Target, the bacterial ribosome assembly RNA-binding protein YhbY: MLTTKQTVKLRSMAMNLKDIFQVGKEGLSHNIIKGIRDAIEAHELVKISVLKTVETPIKEIALDIASQTNSQLVQIIGRNIVLYRASKKRIIKF

Starting nanobody: QVQLVESGGGLVQPGGSLRLSCAASGIIFRLHAMGWYRQAPGKQRELVARSVGGSYIQYADSVKGRFTISRDNDKSTVYLQMNSLKPEDTAVYYCNIIERDYKRGRSYESWGQGTQVTVSS

Predicted starting complex, target first:
Amino acid sequence: MLTTKQTVKLRSMAMNLKDIFQVGKEGLSHNIIKGIRDAIEAHELVKISVLKTVETPIKEIALDIASQTNSQLVQIIGRNIVLYRASKKRIIKF
Amino acid sequence: QVQLVESGGGLVQPGGSLRLSCAASGIIFRLHAMGWYRQAPGKQRELVARSVGGSYIQYADSVKGRFTISRDNDKSTVYLQMNSLKPEDTAVYYCNIIERDYKRGRSYESWGQGTQVTVSS
């Protein structure tokens, strides 16, 4: 569970990240969920964009991704979702 | 600063093939994603294909089964094999990379200058 201080740090870092996944009309396929899960393990903090053509509310999408990837929702910025999970490598230090 | 050098564009008949290459040079942090976008006149730039971490590949629906992205992980180079080309594939194709600098806690995004692909009936 993230403390308030940890969340603030993660949000600050997220401002400097580019999204590397794009969720489109196919939604949350097993492929994209596996890709996101692998990226979170490799990088701990990942930004995902959701295309404008997706009608599902972005908060619902964000919570669904967080659940399926066993990660924590750090922030939603417009149509971008920021997820975090600590890895065994402990890349991000608090 | 990373420089991206694209090649392989040109004029081709419908049903033809082209292979695009994009080589990254300069000082590179850790590559996070590499891929191809395209922009047709009067339209927004759109994702064509992206390789994330070398293991996850995403294609636009309109190119699935016709285009294949591949990478040379050692050379920071990405390729786009385009088969069964259609007039609607006509666009400027841009190489894109995203790097992750863990020391500075940030990403860097770089774009090539673009290469024209024209599919003429």
């Amino acid at each position: 569970m993230l403390t308030t201080k940890q969340t603030v740090k993660l949000r600050s870092m997220a401002m400097n990240l580019k999204d590397i996944f794009q969720v489109g009309k196919e939604g949350l396929s097993h492929n994209i969920i596996k890709g996101i899960r692998d990226a979170i393990e490799a990088h701990e903090l990942v930004k995902i964009s959701v295309l404008k053509t997706v009608e599902t509310p972005i908060k619902e999408i964000a919570l669904d991704i967080a659940s399926q990837t066993n990660s924590q929702l750090v922030q939603i910025i417009g149509r971008n979702i920021v997820l975090y999970r600590a890895s065994k490598k402990r890349i991000i230090k608090f | 600063q990373v420089q991206l050098v694209e090649s392989g564009g040109g004029l081709v008949q419908p049903g033809g093939s082209l292979r695009l290459s994009c080589a990254a040079s300069g000082i590179i942090f850790r590559l996070h994603a590499m891929g191809w976008y395209r922009q047709a006149p009067g339209k927004q730039r759109e994702l064509v294909a992206r390789s994330v971490g070398g293991s996850y590949i995403q294609y636009a629906d309109s190119v699935k089964g016709r285009f294949t992205i591949s990478r040379d992980n050692d050379k920071s180079t990405v390729y786009l094999q385009m088969n069964s080309l259609k007039p609607e594939d006509t666009a400027v194709y841009y190489c894109n990379i995203i790097e992750r600098d863990y020391k500075r806690g940030r990403s860097y995004e770089s774009w090539g200058q673009g290469t024209q692909v024209t599919v003429s009936s």

The site took in the target's N16–Q22 stretch, nearby E26, helical N31, I32, G35 and H43, and L45 and I91. Numbering is sequential along each chain, not an antibody scheme. All structures and binding changes were predicted computationally, and none was confirmed by measurement. Each round was compared with the reference, the best design up to then.

Round 1 made Y56W in CDR2, which was predicted to weaken binding greatly. The tyrosine had nestled against the target's F21, N31, I32 and G35, whereas the variant could not be placed reliably. The larger indole may not fit that space. Y56 stayed.

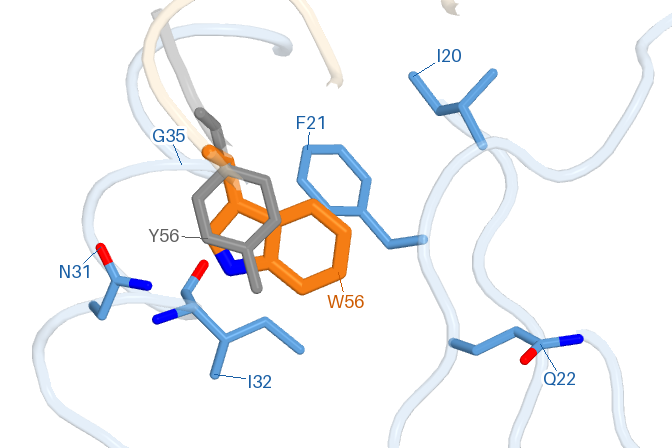
Y56W near target F21, N31, I32 and G35, with the old side chain gray, the new one orange and target residues blue. Throughout, dashed lines are the polar contacts of just the one model drawn; a bond that most other predictions lack is treated as absent in the text.

Round 2 made S107D in CDR3, and predicted affinity rose sharply. Like serine, aspartate lay against the target's L17 and K18 and hydrogen-bonded to the N16 and K18 backbone. The unchanged contacts do not explain the gain, though a short acidic side chain near positive K18 plausibly helped. This became the reference.

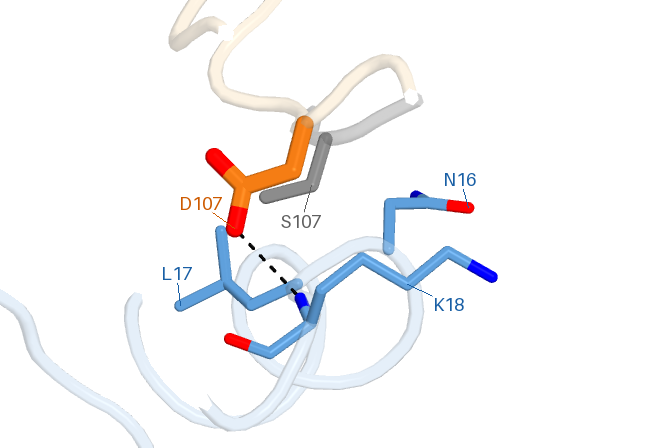
S107D with target N16, L17 and K18.

In round 3, H32T in CDR1 was predicted to boost binding. Histidine had touched the target's I20 and H43 and hydrogen-bonded to the latter; threonine only rested against H43. Meanwhile, the binder's Y102 gained a hydrogen bond to the H43 backbone and contact with target I92, so the smaller residue may have let CDR3 settle closer. T32 was carried forward.

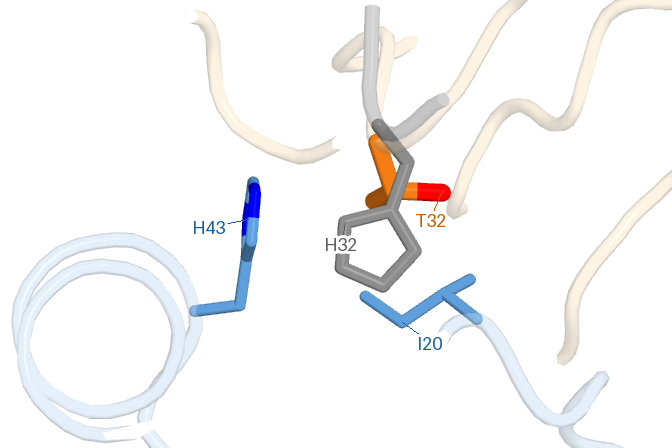
H32T with target I20 and H43.

Round 4 tried T32E, and the modelled interaction got weaker. Glutamate added a hydrogen bond to target H43, but the binder's Y102 lost its new contacts and its R30 left H43. Both histidine and glutamate bonded to H43 yet trailed threonine, suggesting that compactness mattered more than that bond. T32 was retained.

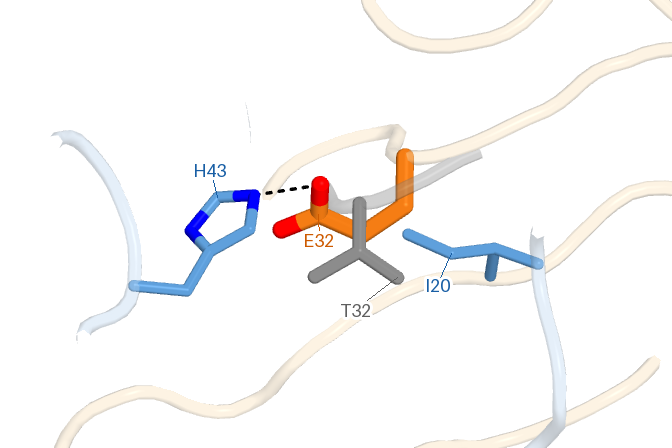
T32E with target I20 and H43.

With Y56Q in round 5, predicted affinity fell steeply. Glutamine still reached the target's F21 and G35 but not N31 or I32, and the binder's R30 lost H43. Taken with the tryptophan result, this suggested a need for a ring of about tyrosine's size. The edit was dropped.

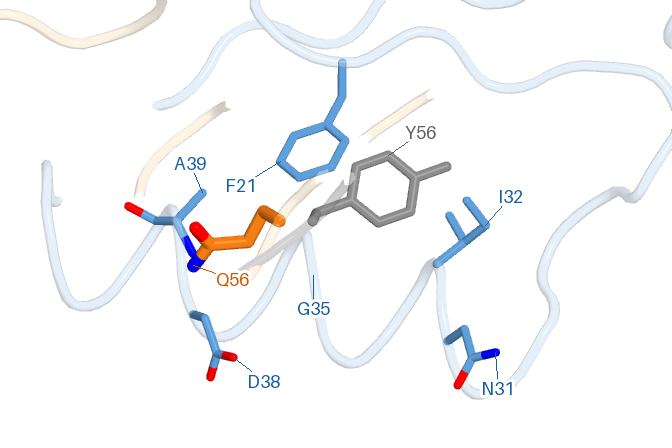
Y56Q with target F21, N31, I32 and G35.

Round 6 made I57V in CDR2, leaving predicted binding about the same. Neither side chain touched the target consistently. The binder's Y102 lost its contacts with the target's H43 backbone and I92 at no evident cost, which cast doubt on their role in round 3. The reference kept I57.

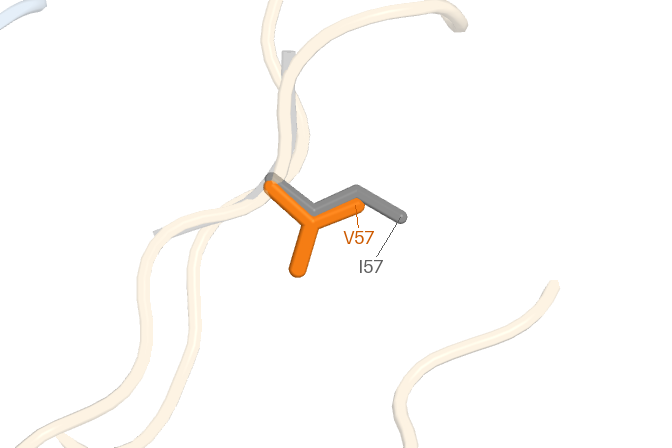
I57V, with no target residue close enough to be drawn.

In round 7, Y102F in CDR3 barely changed predicted affinity. Phenylalanine stayed against the target's H43 and I91, giving up the hydrogen bonds to H43 and the contact with I92, while the binder's I98 picked up target I20. The ring therefore seemed more useful than the hydroxyl. Y102 remained.

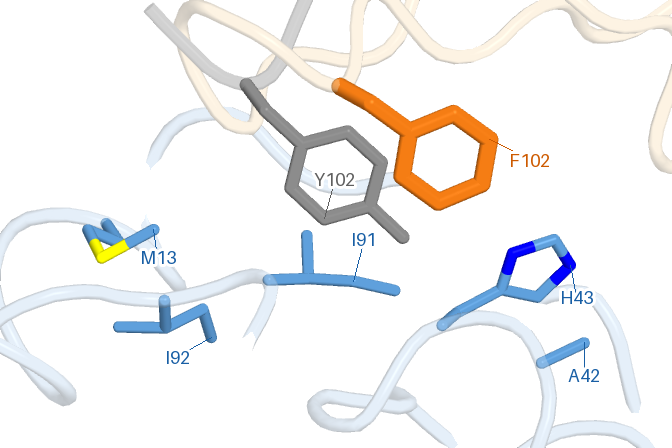
Y102F with target H43, I91 and I92.

R100V, the CDR3 edit of round 8, was predicted to diminish binding severely. Arginine had run alongside the target's L17 and hydrogen-bonded to the L45 backbone. No dependable complex emerged with valine, which lacks both the reach and a side-chain hydrogen-bond donor. It was discarded.

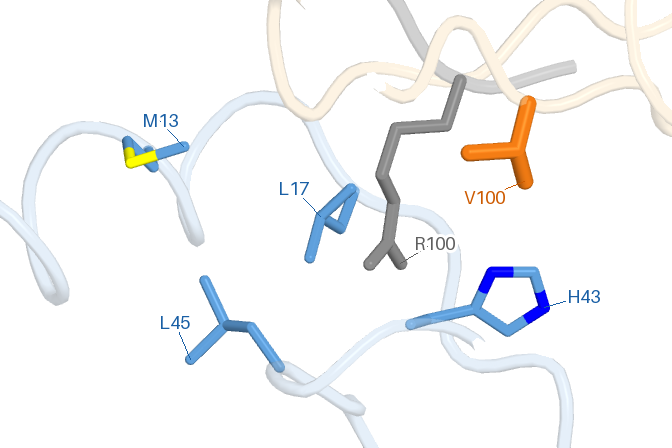
R100V with target M13, L17, H43 and L45.

Round 9 introduced R106G in CDR3, and the modelled interaction weakened. Arginine had leaned on the target's N16, whereas glycine only grazed N16 and L17; the binder's R50 also lost side-chain contact with target I20. Removing the side chain probably cost contact surface and may have loosened the loop. R106 stayed.

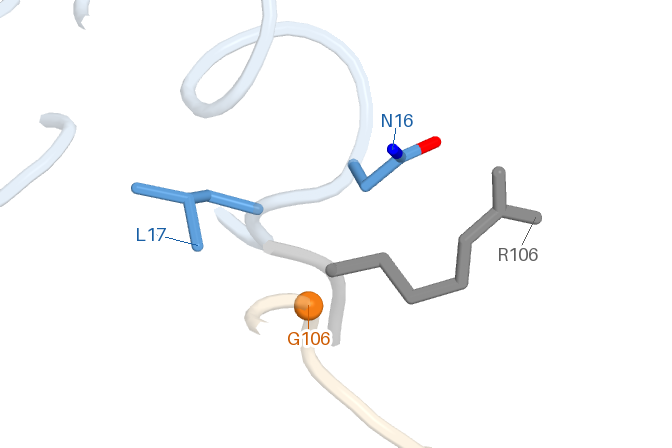
R106G with target N16 and L17.

For V52K in CDR2, tested in round 10, predicted affinity dropped a long way. Lysine kept valine's contacts with the target's I20 and F21 and hydrogen-bonded to the I20 backbone, while the binder's R50 lost its own bond there. Crowding a positive charge into a hydrophobic patch beside an arginine was the likely cost. V52 was kept.

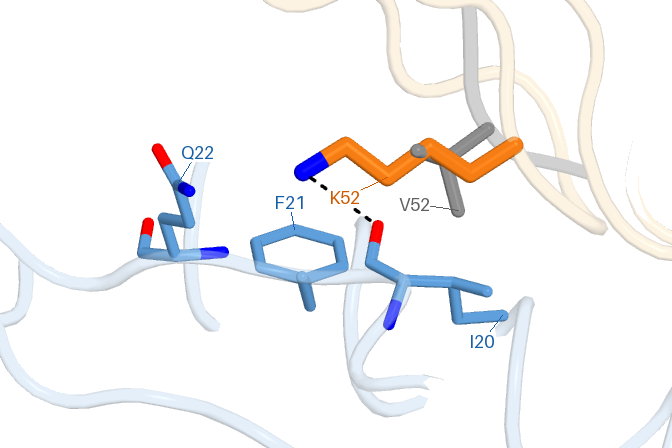
V52K with target I20, F21 and Q22.

Round 11 tested R100W, which was predicted to weaken binding drastically. Arginine's contacts with target L17 and L45 gave way to an uncertain binding arrangement. Bulk apparently served no better than valine in place of a slender chain with a hydrogen-bonding tip. The reference stood.

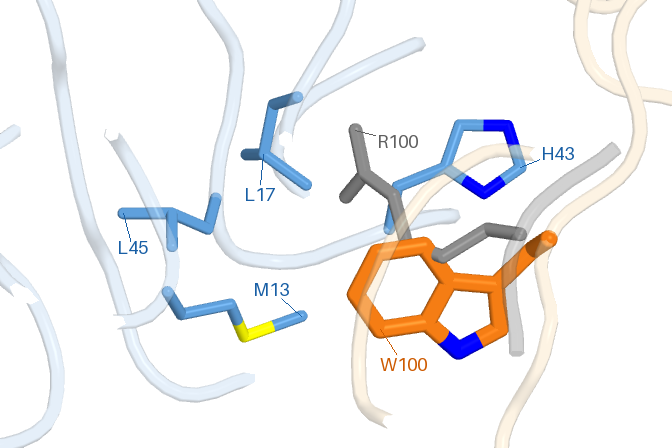
R100W laid onto the earlier design's pose, with target M13, L17, H43 and L45.

In round 12, D107E made the modelled interaction much weaker. Glutamate held on to the target's L17 and the K18 backbone, but lost the backbone-to-backbone bond with N16 and the close fit against K18. The binder's R106 also left N16, and its R30 left H43. With charge unchanged, the extra methylene probably displaced this stretch of CDR3. D107 was retained.

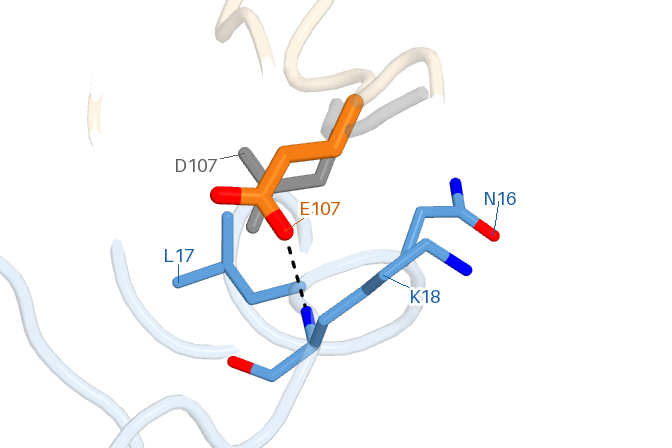
D107E with target N16, L17 and K18.

Round 13 made R106K, and predicted affinity fell. Lysine touched the target's N16 as arginine had, so the contacts left the loss unexplained. As glycine also fell short, arginine's broad guanidinium group may offer something beyond charge. The edit was set aside.

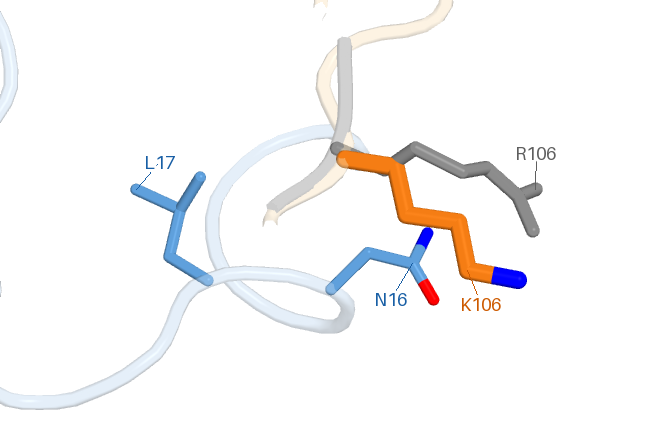
R106K with target N16 and L17.

Q58W in CDR2, made in round 14, was predicted to strengthen binding. Glutamine's hydrogen bond to the target's Q22 backbone was replaced by an indole lying against Q22. The binder's I98 gained target I20, its R30 left H43, its R50 lost the bond to the I20 backbone, and its Y102 switched backbone partner from H43 to A42. The broader contact surface may have outweighed the lost bonds. This became the reference.

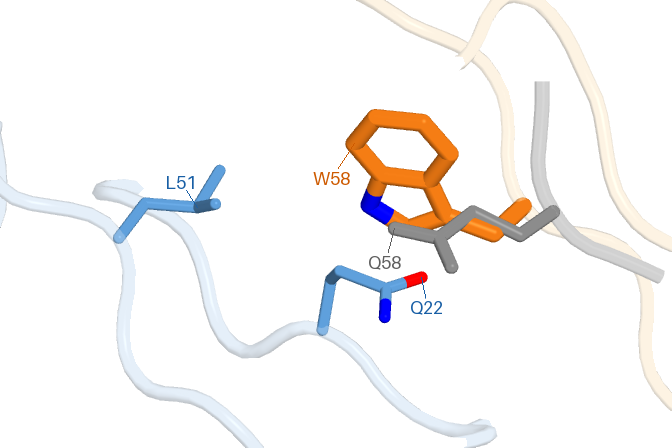
Q58W with target Q22 and L51.

Round 15 tried R100Y, and predicted affinity fell heavily. As with valine and tryptophan, no trustworthy complex was obtained. Despite its hydroxyl, the rigid ring presumably could not follow arginine's path past target L17 to the L45 backbone. R100 stayed.

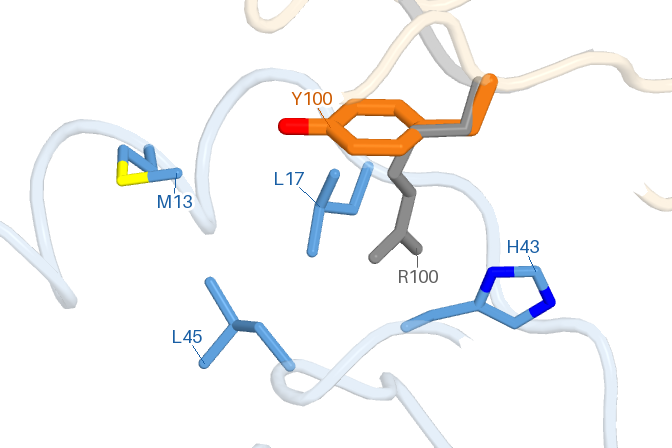
R100Y laid onto the earlier design's pose, with target M13, L17, H43 and L45.

In round 16, S55F in CDR2 left the modelled interaction essentially unchanged. Serine had only brushed the target's D38, while phenylalanine covered G35, D38 and A39, and the binder's I98 lost target I20. The added surface brought no net gain, perhaps because it set a nonpolar ring against a charged residue. S55 was kept.

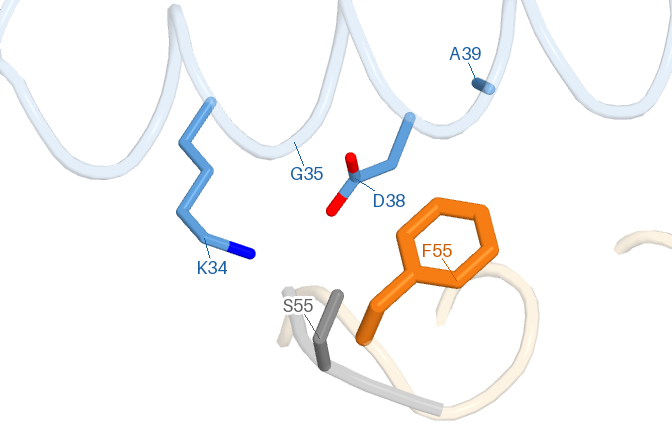
S55F with target G35, D38 and A39.

The best design overall came from round 14 and carried H32T, Q58W and S107D. Its interface was modelled with confidence, and it was predicted to bind far more strongly than the start.

Final nanobody: QVQLVESGGGLVQPGGSLRLSCAASGIIFRLTAMGWYRQAPGKQRELVARSVGGSYIWYADSVKGRFTISRDNDKSTVYLQMNSLKPEDTAVYYCNIIERDYKRGRDYESWGQGTQVTVSS

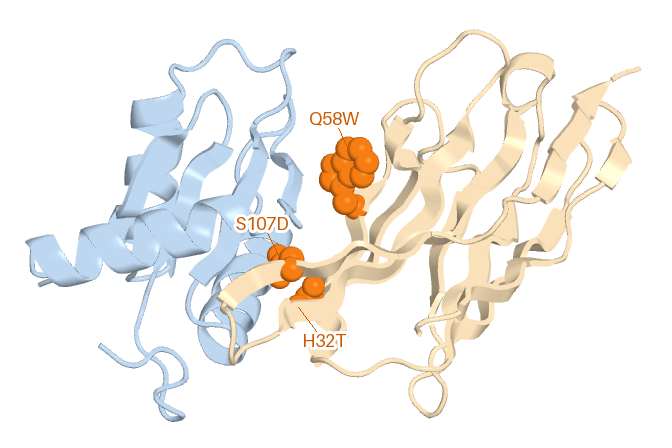
The final complex, with the target pale blue, the binder pale orange and side chains that differ from the start as orange spheres.

Against this target, the predictions favor a CDR3 that follows the N16–K18 backbone, with short, acidic aspartate at binder position 107 and arginine at 106. They favor arginine at 100 to reach the target's L45 backbone, and an aromatic ring at 102 against H43 and I91. In CDR2, they favor a small hydrophobic residue at 52 against the target's I20 and F21, tyrosine at 56 between F21 and the helix, and tryptophan at 58 over Q22. Compact threonine suits position 32 beside H43. The binder's salt bridges, K64 to target E26 and E109 to target K18, persisted but were not tested, while 55 and 57 tolerated the edits tried.

The predictions argue against lengthening 107, putting lysine at 52 or glutamate at 32, and replacing Y56, R100 or R106 with any of the alternatives tried. An added hydrogen bond or extra contact was not enough when the side chain's size or chemistry suited its surroundings poorly.